Student: The target is small ribosomal subunit protein bS6 from Chlamydia pneumoniae.

Target sequence: MGKKENQLYEGAYVFSVTLSEEARRKALDKVISGITNYGGEIHKIHDQGRKKLAYTIRGAREGYYYFIYFSVSPGAITELWKEYHLNEDLLRFMTLRADSVKEVLEFASLPE

Starting minibinder: GEDEEIARALASARSERELARAVRRARRRLEERRVSREAAREFMRAFFNNPFADRDLIEEFEELARRMGLVSKSRSR

Modelled complex:
Amino acid sequence: MGKKENQLYEGAYVFSVTLSEEARRKALDKVISGITNYGGEIHKIHDQGRKKLAYTIRGAREGYYYFIYFSVSPGAITELWKEYHLNEDLLRFMTLRADSVKEVLEFASLPE
Amino acid sequence: GEDEEIARALASARSERELARAVRRARRRLEERRVSREAAREFMRAFFNNPFADRDLIEEFEELARRMGLVSKSRSR
Repeated sequence: MGKKENQLYEGAYVFSVTLSEEARRKALDKVISGITNYGGEIHKIHDQGRKKLAYTIRGAREGYYYFIYFSVSPGAITELWKEYHLNEDLLRFMTLRADSVKEVLEFASLPE
Repeated sequence: GEDEEIARALASARSERELARAVRRARRRLEERRVSREAAREFMRAFFNNPFADRDLIEEFEELARRMGLVSKSRSR
């Protein structure tokens, strides 16, 4: 069966830099509320800060990056995807299955 | 090791061409299935965080990650 068992995920999100700080917080809260509305639980939020985007589309060169560890029913992922796709504040998003919550996220160091 | 070099290449690429080369290295490594699930997630995180990821590269890499069981859903536009 397995139709109700929650699983752990890592979500990656990039919000538009054109959002004010208040609007960005509300956009992040919307993502969190979407997860909890489906019976999910937030375990950790990694605020990666403001980073450059790959494309300078409509003048935007940066975005706000977040990685969120959460658990939710696998069935809810499809519905969350639909909500994310309609969310104009989200420039990019990706959901990975996770085995554990990482308390610290570090990327590979760049050579000088 | 090689996995650390690939993650670094994904993170440090500063053009679509450089990133595409790093993605091809990462894809080959993933297809060999000699990479731990955590290392594969590091590839995906480094790629996601790179500012030069374009739509074609995103779709290509996410499709591979989905076949590997790492991704349930992703934006594919």

However plausible, the structures and binding effects here are computed, not measured. What does F47L/N49L/I58L/K73P do to the binder?

Tutor: It comes out ahead in the prediction and becomes the working design. Binder N49, in helix 3, hydrogen-bonds to target K51 and touches F107. Leucine gives up the bond but lies against both residues, plus target Y65 and F67. Binder positions 47 and 58 stay beside target R92, while P73 loses the lysine's contacts with target I77 and W81. Covering an aromatic patch with leucine may explain the gain, though no mutation is isolated.

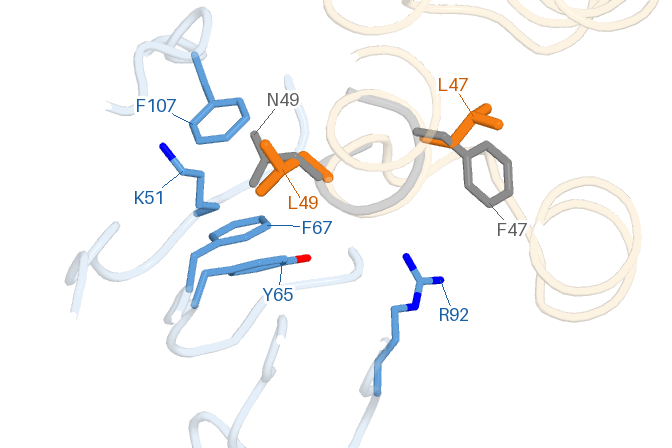
Binder N49L and F47L near target K51, Y65, F67, R92 and F107, with old side chains gray, new ones orange and target residues blue. Here and below, any dashes link polar atoms that lie close in one sampled model; the description keeps to bonds found in a majority of the models.

Student: What about R45G/S76Y?

Tutor: It is predicted to impair binding severely. Binder R45, in helix 3, forms a salt bridge with target E10 and lies along F67 and F107, whereas binder S76 has no lasting contact. The mutant cannot be placed reliably on the target. Glycine removes the charge and long side chain and also favors helices poorly, so R45G is the likelier cause.

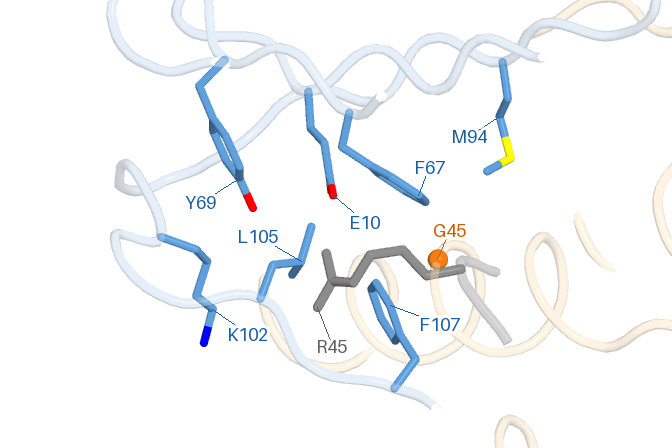
Binder R45G with target E10, F67, K102 and F107.

Student: How does F52Y/P73K fare?

Tutor: The prediction hardly moves, so neither loop mutation is kept. Binder Y52 only grazes target A54, where phenylalanine has no stable partner, and the restored K73 regains target W81. Meanwhile binder F48 loses its backbone hydrogen bond to target R92, so gains and losses may cancel.

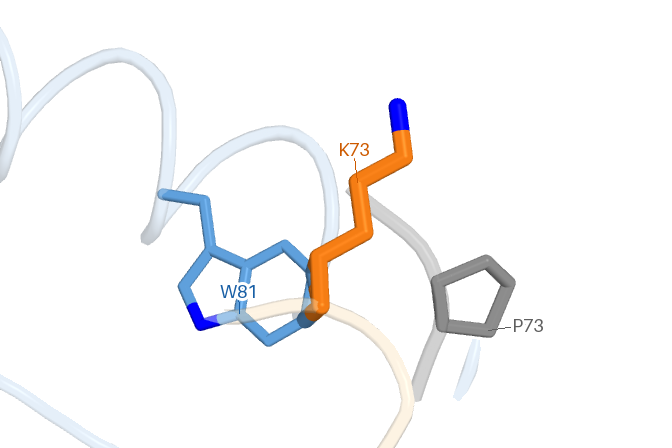
Binder P73K beside target W81, with the old binder laid onto the new pose.

Student: And F48W/R75Y?

Tutor: That probably comes out behind. Binder F48, in helix 3, nestles among target strand residues A12, Y13, V14, Y65, R92, F93 and M94. Tryptophan keeps most of these but loses Y13 and the backbone hydrogen bond to R92, and the binder shifts. The larger ring may fit less well, outweighing the new contacts of binder Y75 with target W81 and F93.

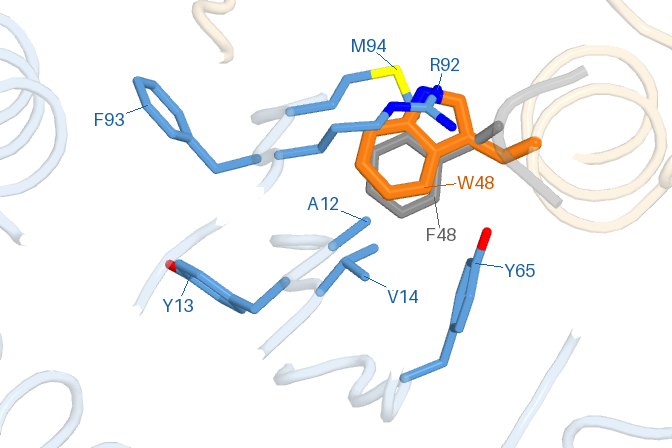
Binder F48W among target A12, Y13, V14, Y65, R92, F93 and M94.

Student: What happens with R37K/E38D/F52Y/S74G?

Tutor: Predicted binding is about the same, and the working design stays. The shorter helix 3 residues keep their charges but lose the salt bridges from binder R37 to target D99 and from binder E38 to target K102. Glycine also loosens the contact with target W81. In a shifted pose, binder Y52 settles against target A54, Y55 and T56, which may compensate.

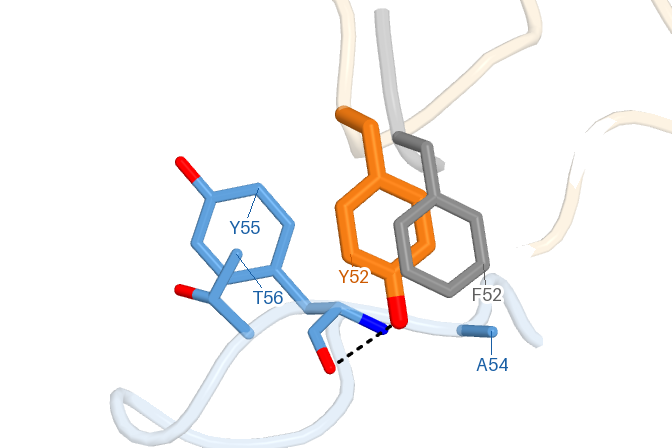
Binder F52Y with target A54, Y55 and T56.

Student: The next step is M44T/P51M. What is its effect?

Tutor: The modelled interface deteriorates. Binder T44, in helix 3, still meets target M94 and L96, and binder M51 reaches target L53, A54, I57 and R92, where proline makes only glancing contact. The contacts alone don't explain the loss, though short, polar threonine may suit both the helix and that nonpolar patch less than methionine.

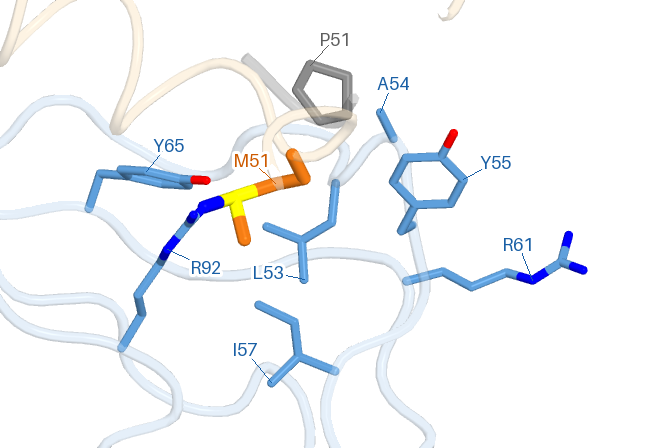
Binder P51M near target L53, A54, I57 and R92.

Student: What does S72P do?

Tutor: It comes out far ahead in the prediction and joins the working design. Binder S72, in the tail after helix 4, only skims target Y9, I77 and R97. Proline sits against target Y9, I77, W81 and T95. Its nonpolar ring plausibly suits this largely hydrophobic surface, and its restricted backbone may lower the cost of ordering the tail.

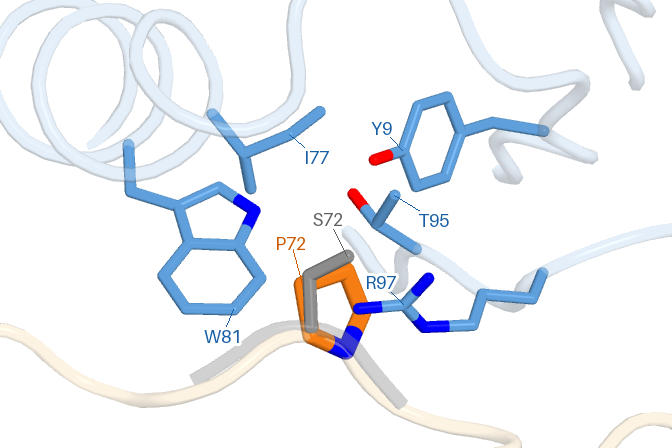
Binder S72P with target Y9, I77, W81, T95 and R97.

Student: And R55D/S76P?

Tutor: The modelled interface holds level, and the pair is set aside. In helix 4, binder R55 only brushes target H85, while aspartate forms a salt bridge with target R92. Binder position 76 has no stable contact either way. An ion pair may add little when both charges must give up water to form it.

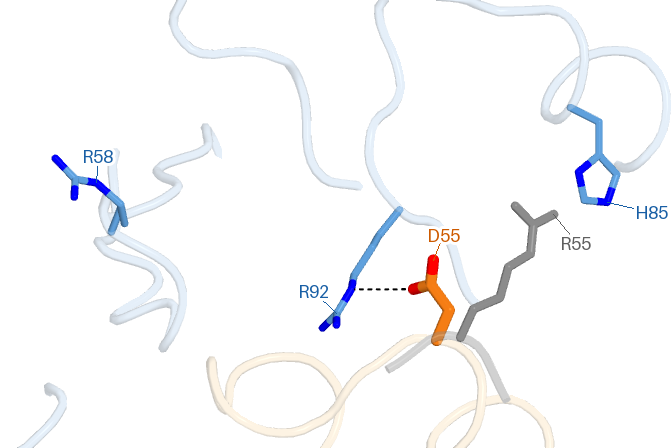
Binder R55D near target R58, H85 and R92.

Student: How does L70Y turn out?

Tutor: It falls far behind in the prediction. The backbone of binder L70 hydrogen-bonds to the backbone of target R97, but tyrosine leaves only a faint contact. The binder shifts, and its F48 loses target Y13 and the hydrogen bond to R92. The bulkier ring seems incompatible with this alignment, so a side chain can matter even where the bond is between backbones.

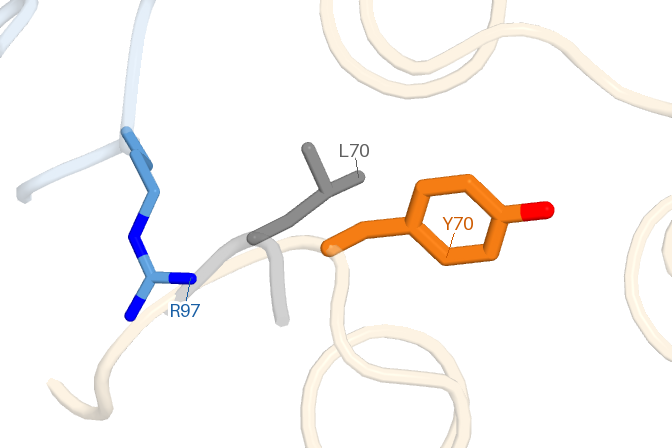
Binder L70Y beside target R97.

Student: What about V35A/R75S?

Tutor: It probably impairs predicted binding. Binder position 35 stays off the target, and in the tail, serine hydrogen-bonds to target T78 where arginine rests against it. Binder G69 loses its backbone hydrogen bond to target R97, and binder R45 fits less closely against target E10. Those indirect losses may outweigh the new bond.

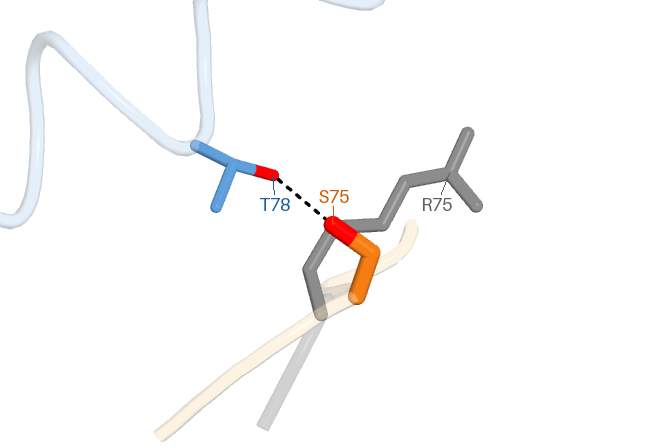
Binder R75S beside target T78.

Student: Does F52L/R55D change anything?

Tutor: The prediction is essentially unchanged, so neither is carried forward. Binder L52 leans on target Y55 in place of phenylalanine's light touch on A54. Binder D55 finds no lasting partner this time, which suggests that its earlier salt bridge is easily lost.

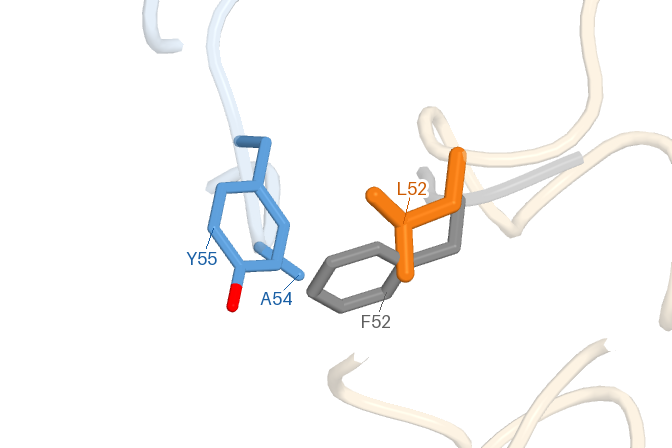
Binder F52L with target A54 and Y55.

Student: What comes of S12M/N50W/L58E/P72F?

Tutor: The modelled interface deteriorates sharply. There are new contacts: binder M12 meets target A108 and P111, binder W50 meets target Y55, and binder E58 replaces leucine's packing against target R92 with a salt bridge. But F72 loses proline's contact with target W81, the pose moves, and binder A53 and G69 lose backbone hydrogen bonds to target R92 and R97. Removing the proline is a reasonable suspect, although any of the four could contribute.

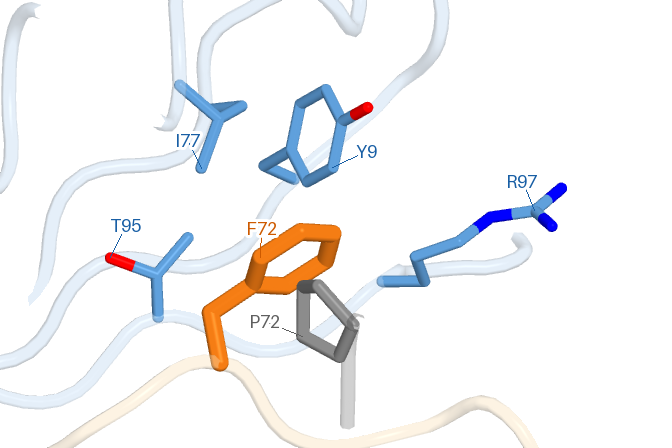
Binder P72F near target Y9, I77, T95 and R97, with the old binder laid onto the new pose.

Student: And E62L alone?

Tutor: It probably comes out behind in the prediction. Binder E62, in helix 4, lightly touches target F93 and M94. Leucine presses closer to M94, but neighboring binder L58 loses target R92. The added hydrophobic contact may come at the expense of an existing one.

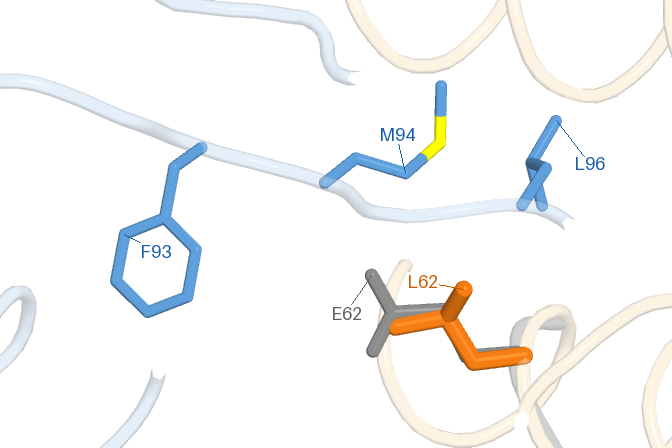
Binder E62L with target F93, M94 and L96.

Student: How does A11L/D56E do?

Tutor: This step is predicted to improve binding, and both mutations enter the working design. In helix 1, binder A11 scarcely reaches target L110, whereas leucine extends to target F107, a ring that helix 3 also contacts. Binder position 56 has no stable contact before or after, so leucine is the likelier contributor.

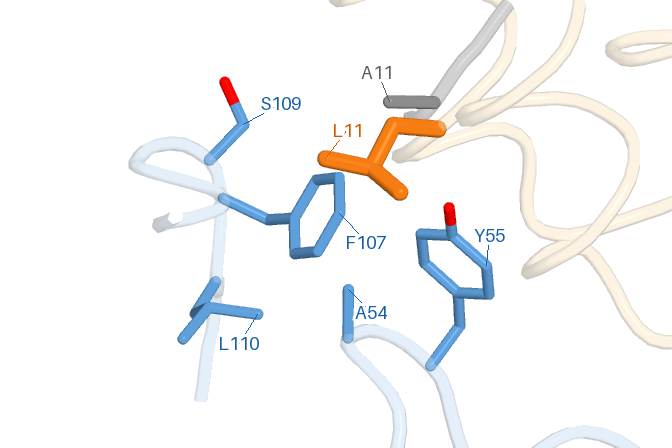
Binder A11L near target F107, S109 and L110.

Student: What does the reversal, L11A, show?

Tutor: It comes out behind in the prediction, so leucine stays. Alanine loses target F107 and finds no replacement. Because binder E56 is still present, this isolates position 11 and supports the idea that a longer side chain is useful there.

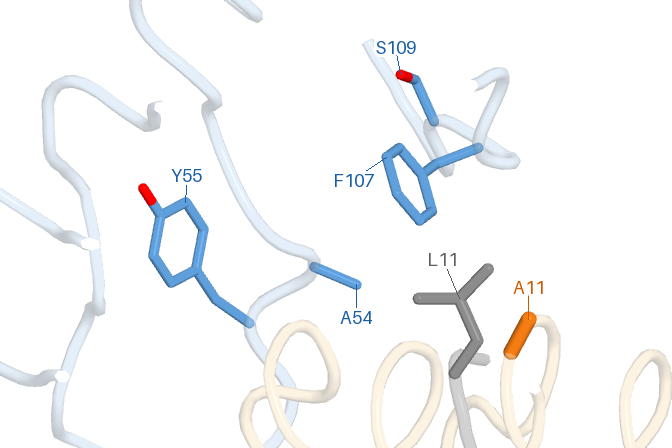
Binder L11A near target A54, Y55, F107 and S109.

Student: And L11Y?

Tutor: It ties with leucine in the prediction and is not adopted. Tyrosine keeps target F107, adds A108 and L110, and hydrogen-bonds to the A108 backbone, while binder A53 loses its bond to target R92. Reaching F107 seems to be what counts, and either residue manages it.

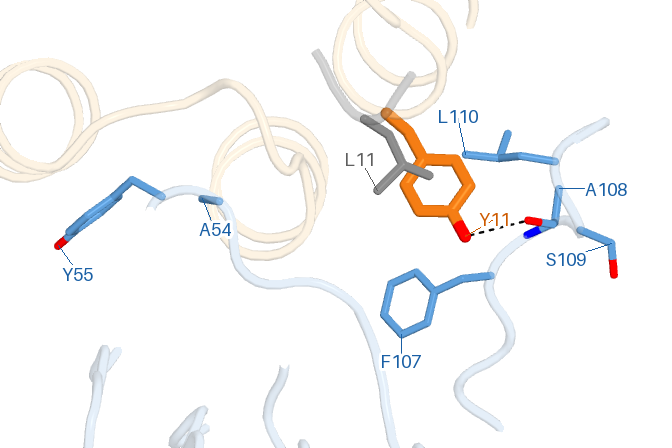
Binder L11Y with target F107, A108 and L110.

Student: What is the effect of L30M/F52Y?

Tutor: Predicted binding stays much the same, and the working design is unaltered. Binder position 30, in helix 2, makes no lasting target contact. Binder Y52 gains a bond between its backbone and that of target A54, but binder F48 and A53 lose theirs to target R92, perhaps an even trade.

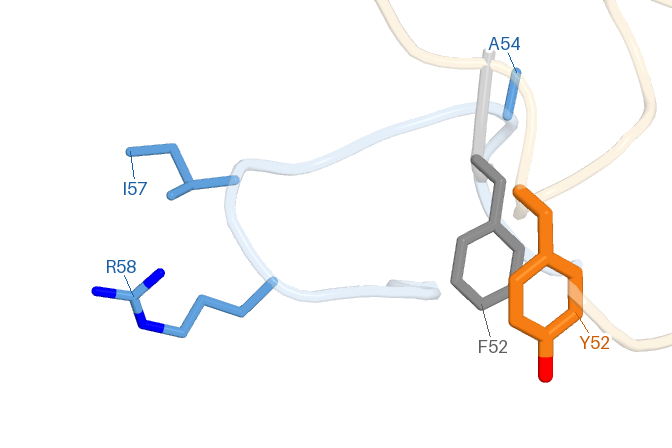
Binder F52Y near target A54, I57 and R58.

Student: How about V35A/A53V?

Tutor: The modelled interface neither improves nor deteriorates, so these are left out. Binder position 35 again stays clear of the target. Binder V53 keeps alanine's backbone hydrogen bond to target R92, which apparently tolerates either side chain.

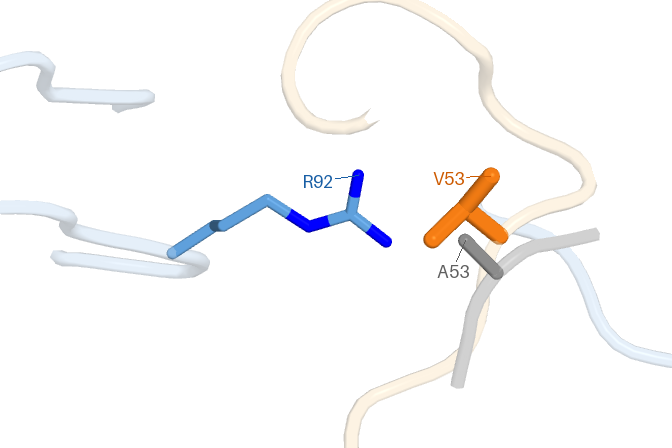
Binder A53V beside target R92.

Student: Which design is best overall?

Tutor: The one carrying A11L/F47L/N49L/D56E/I58L/S72P/K73P, which comes out far ahead of the start in the prediction.

Its sequence is: GEDEEIARALLSARSERELARAVRRARRRLEERRVSREAAREFMRALFLNPFADRELLEEFEELARRMGLVPPSRSR

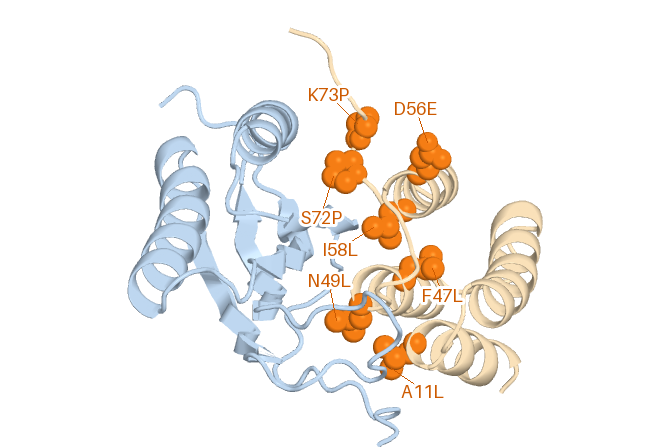
The whole final complex, with the target pale blue, the binder pale orange and side chains that differ from the start as orange spheres.

Student: So what does this target want from a binder?

Tutor: The predictions favor a helix that lays nonpolar side chains across the target's strands: binder M44 on target M94 and L96, binder F48 among target A12, V14, Y65 and M94, and binder L49 on target Y65, F67 and F107. Complementary charges border them. Binder R45 pairs with target E10, binder R37 and R41 with target D99, and binder E38 with target K102, though the pairs at 37 and 38 appear replaceable.

Beyond that helix, the clearest preferences are proline at binder position 72, against target Y9, I77, W81 and T95, and leucine or tyrosine at binder position 11, reaching target F107. Backbone hydrogen bonds to target R92 and R97 complete the modelled interface, and binder position 52 tolerates several large side chains.

The predictions argue against tyrosine at binder position 70 and probably leucine at 62. Glycine at 45, threonine at 44, tryptophan at 48 and phenylalanine at 72 also look unfavorable, though each appears only alongside other mutations. Extra contacts at the edges often bring no predicted gain, particularly when they disturb the central ones.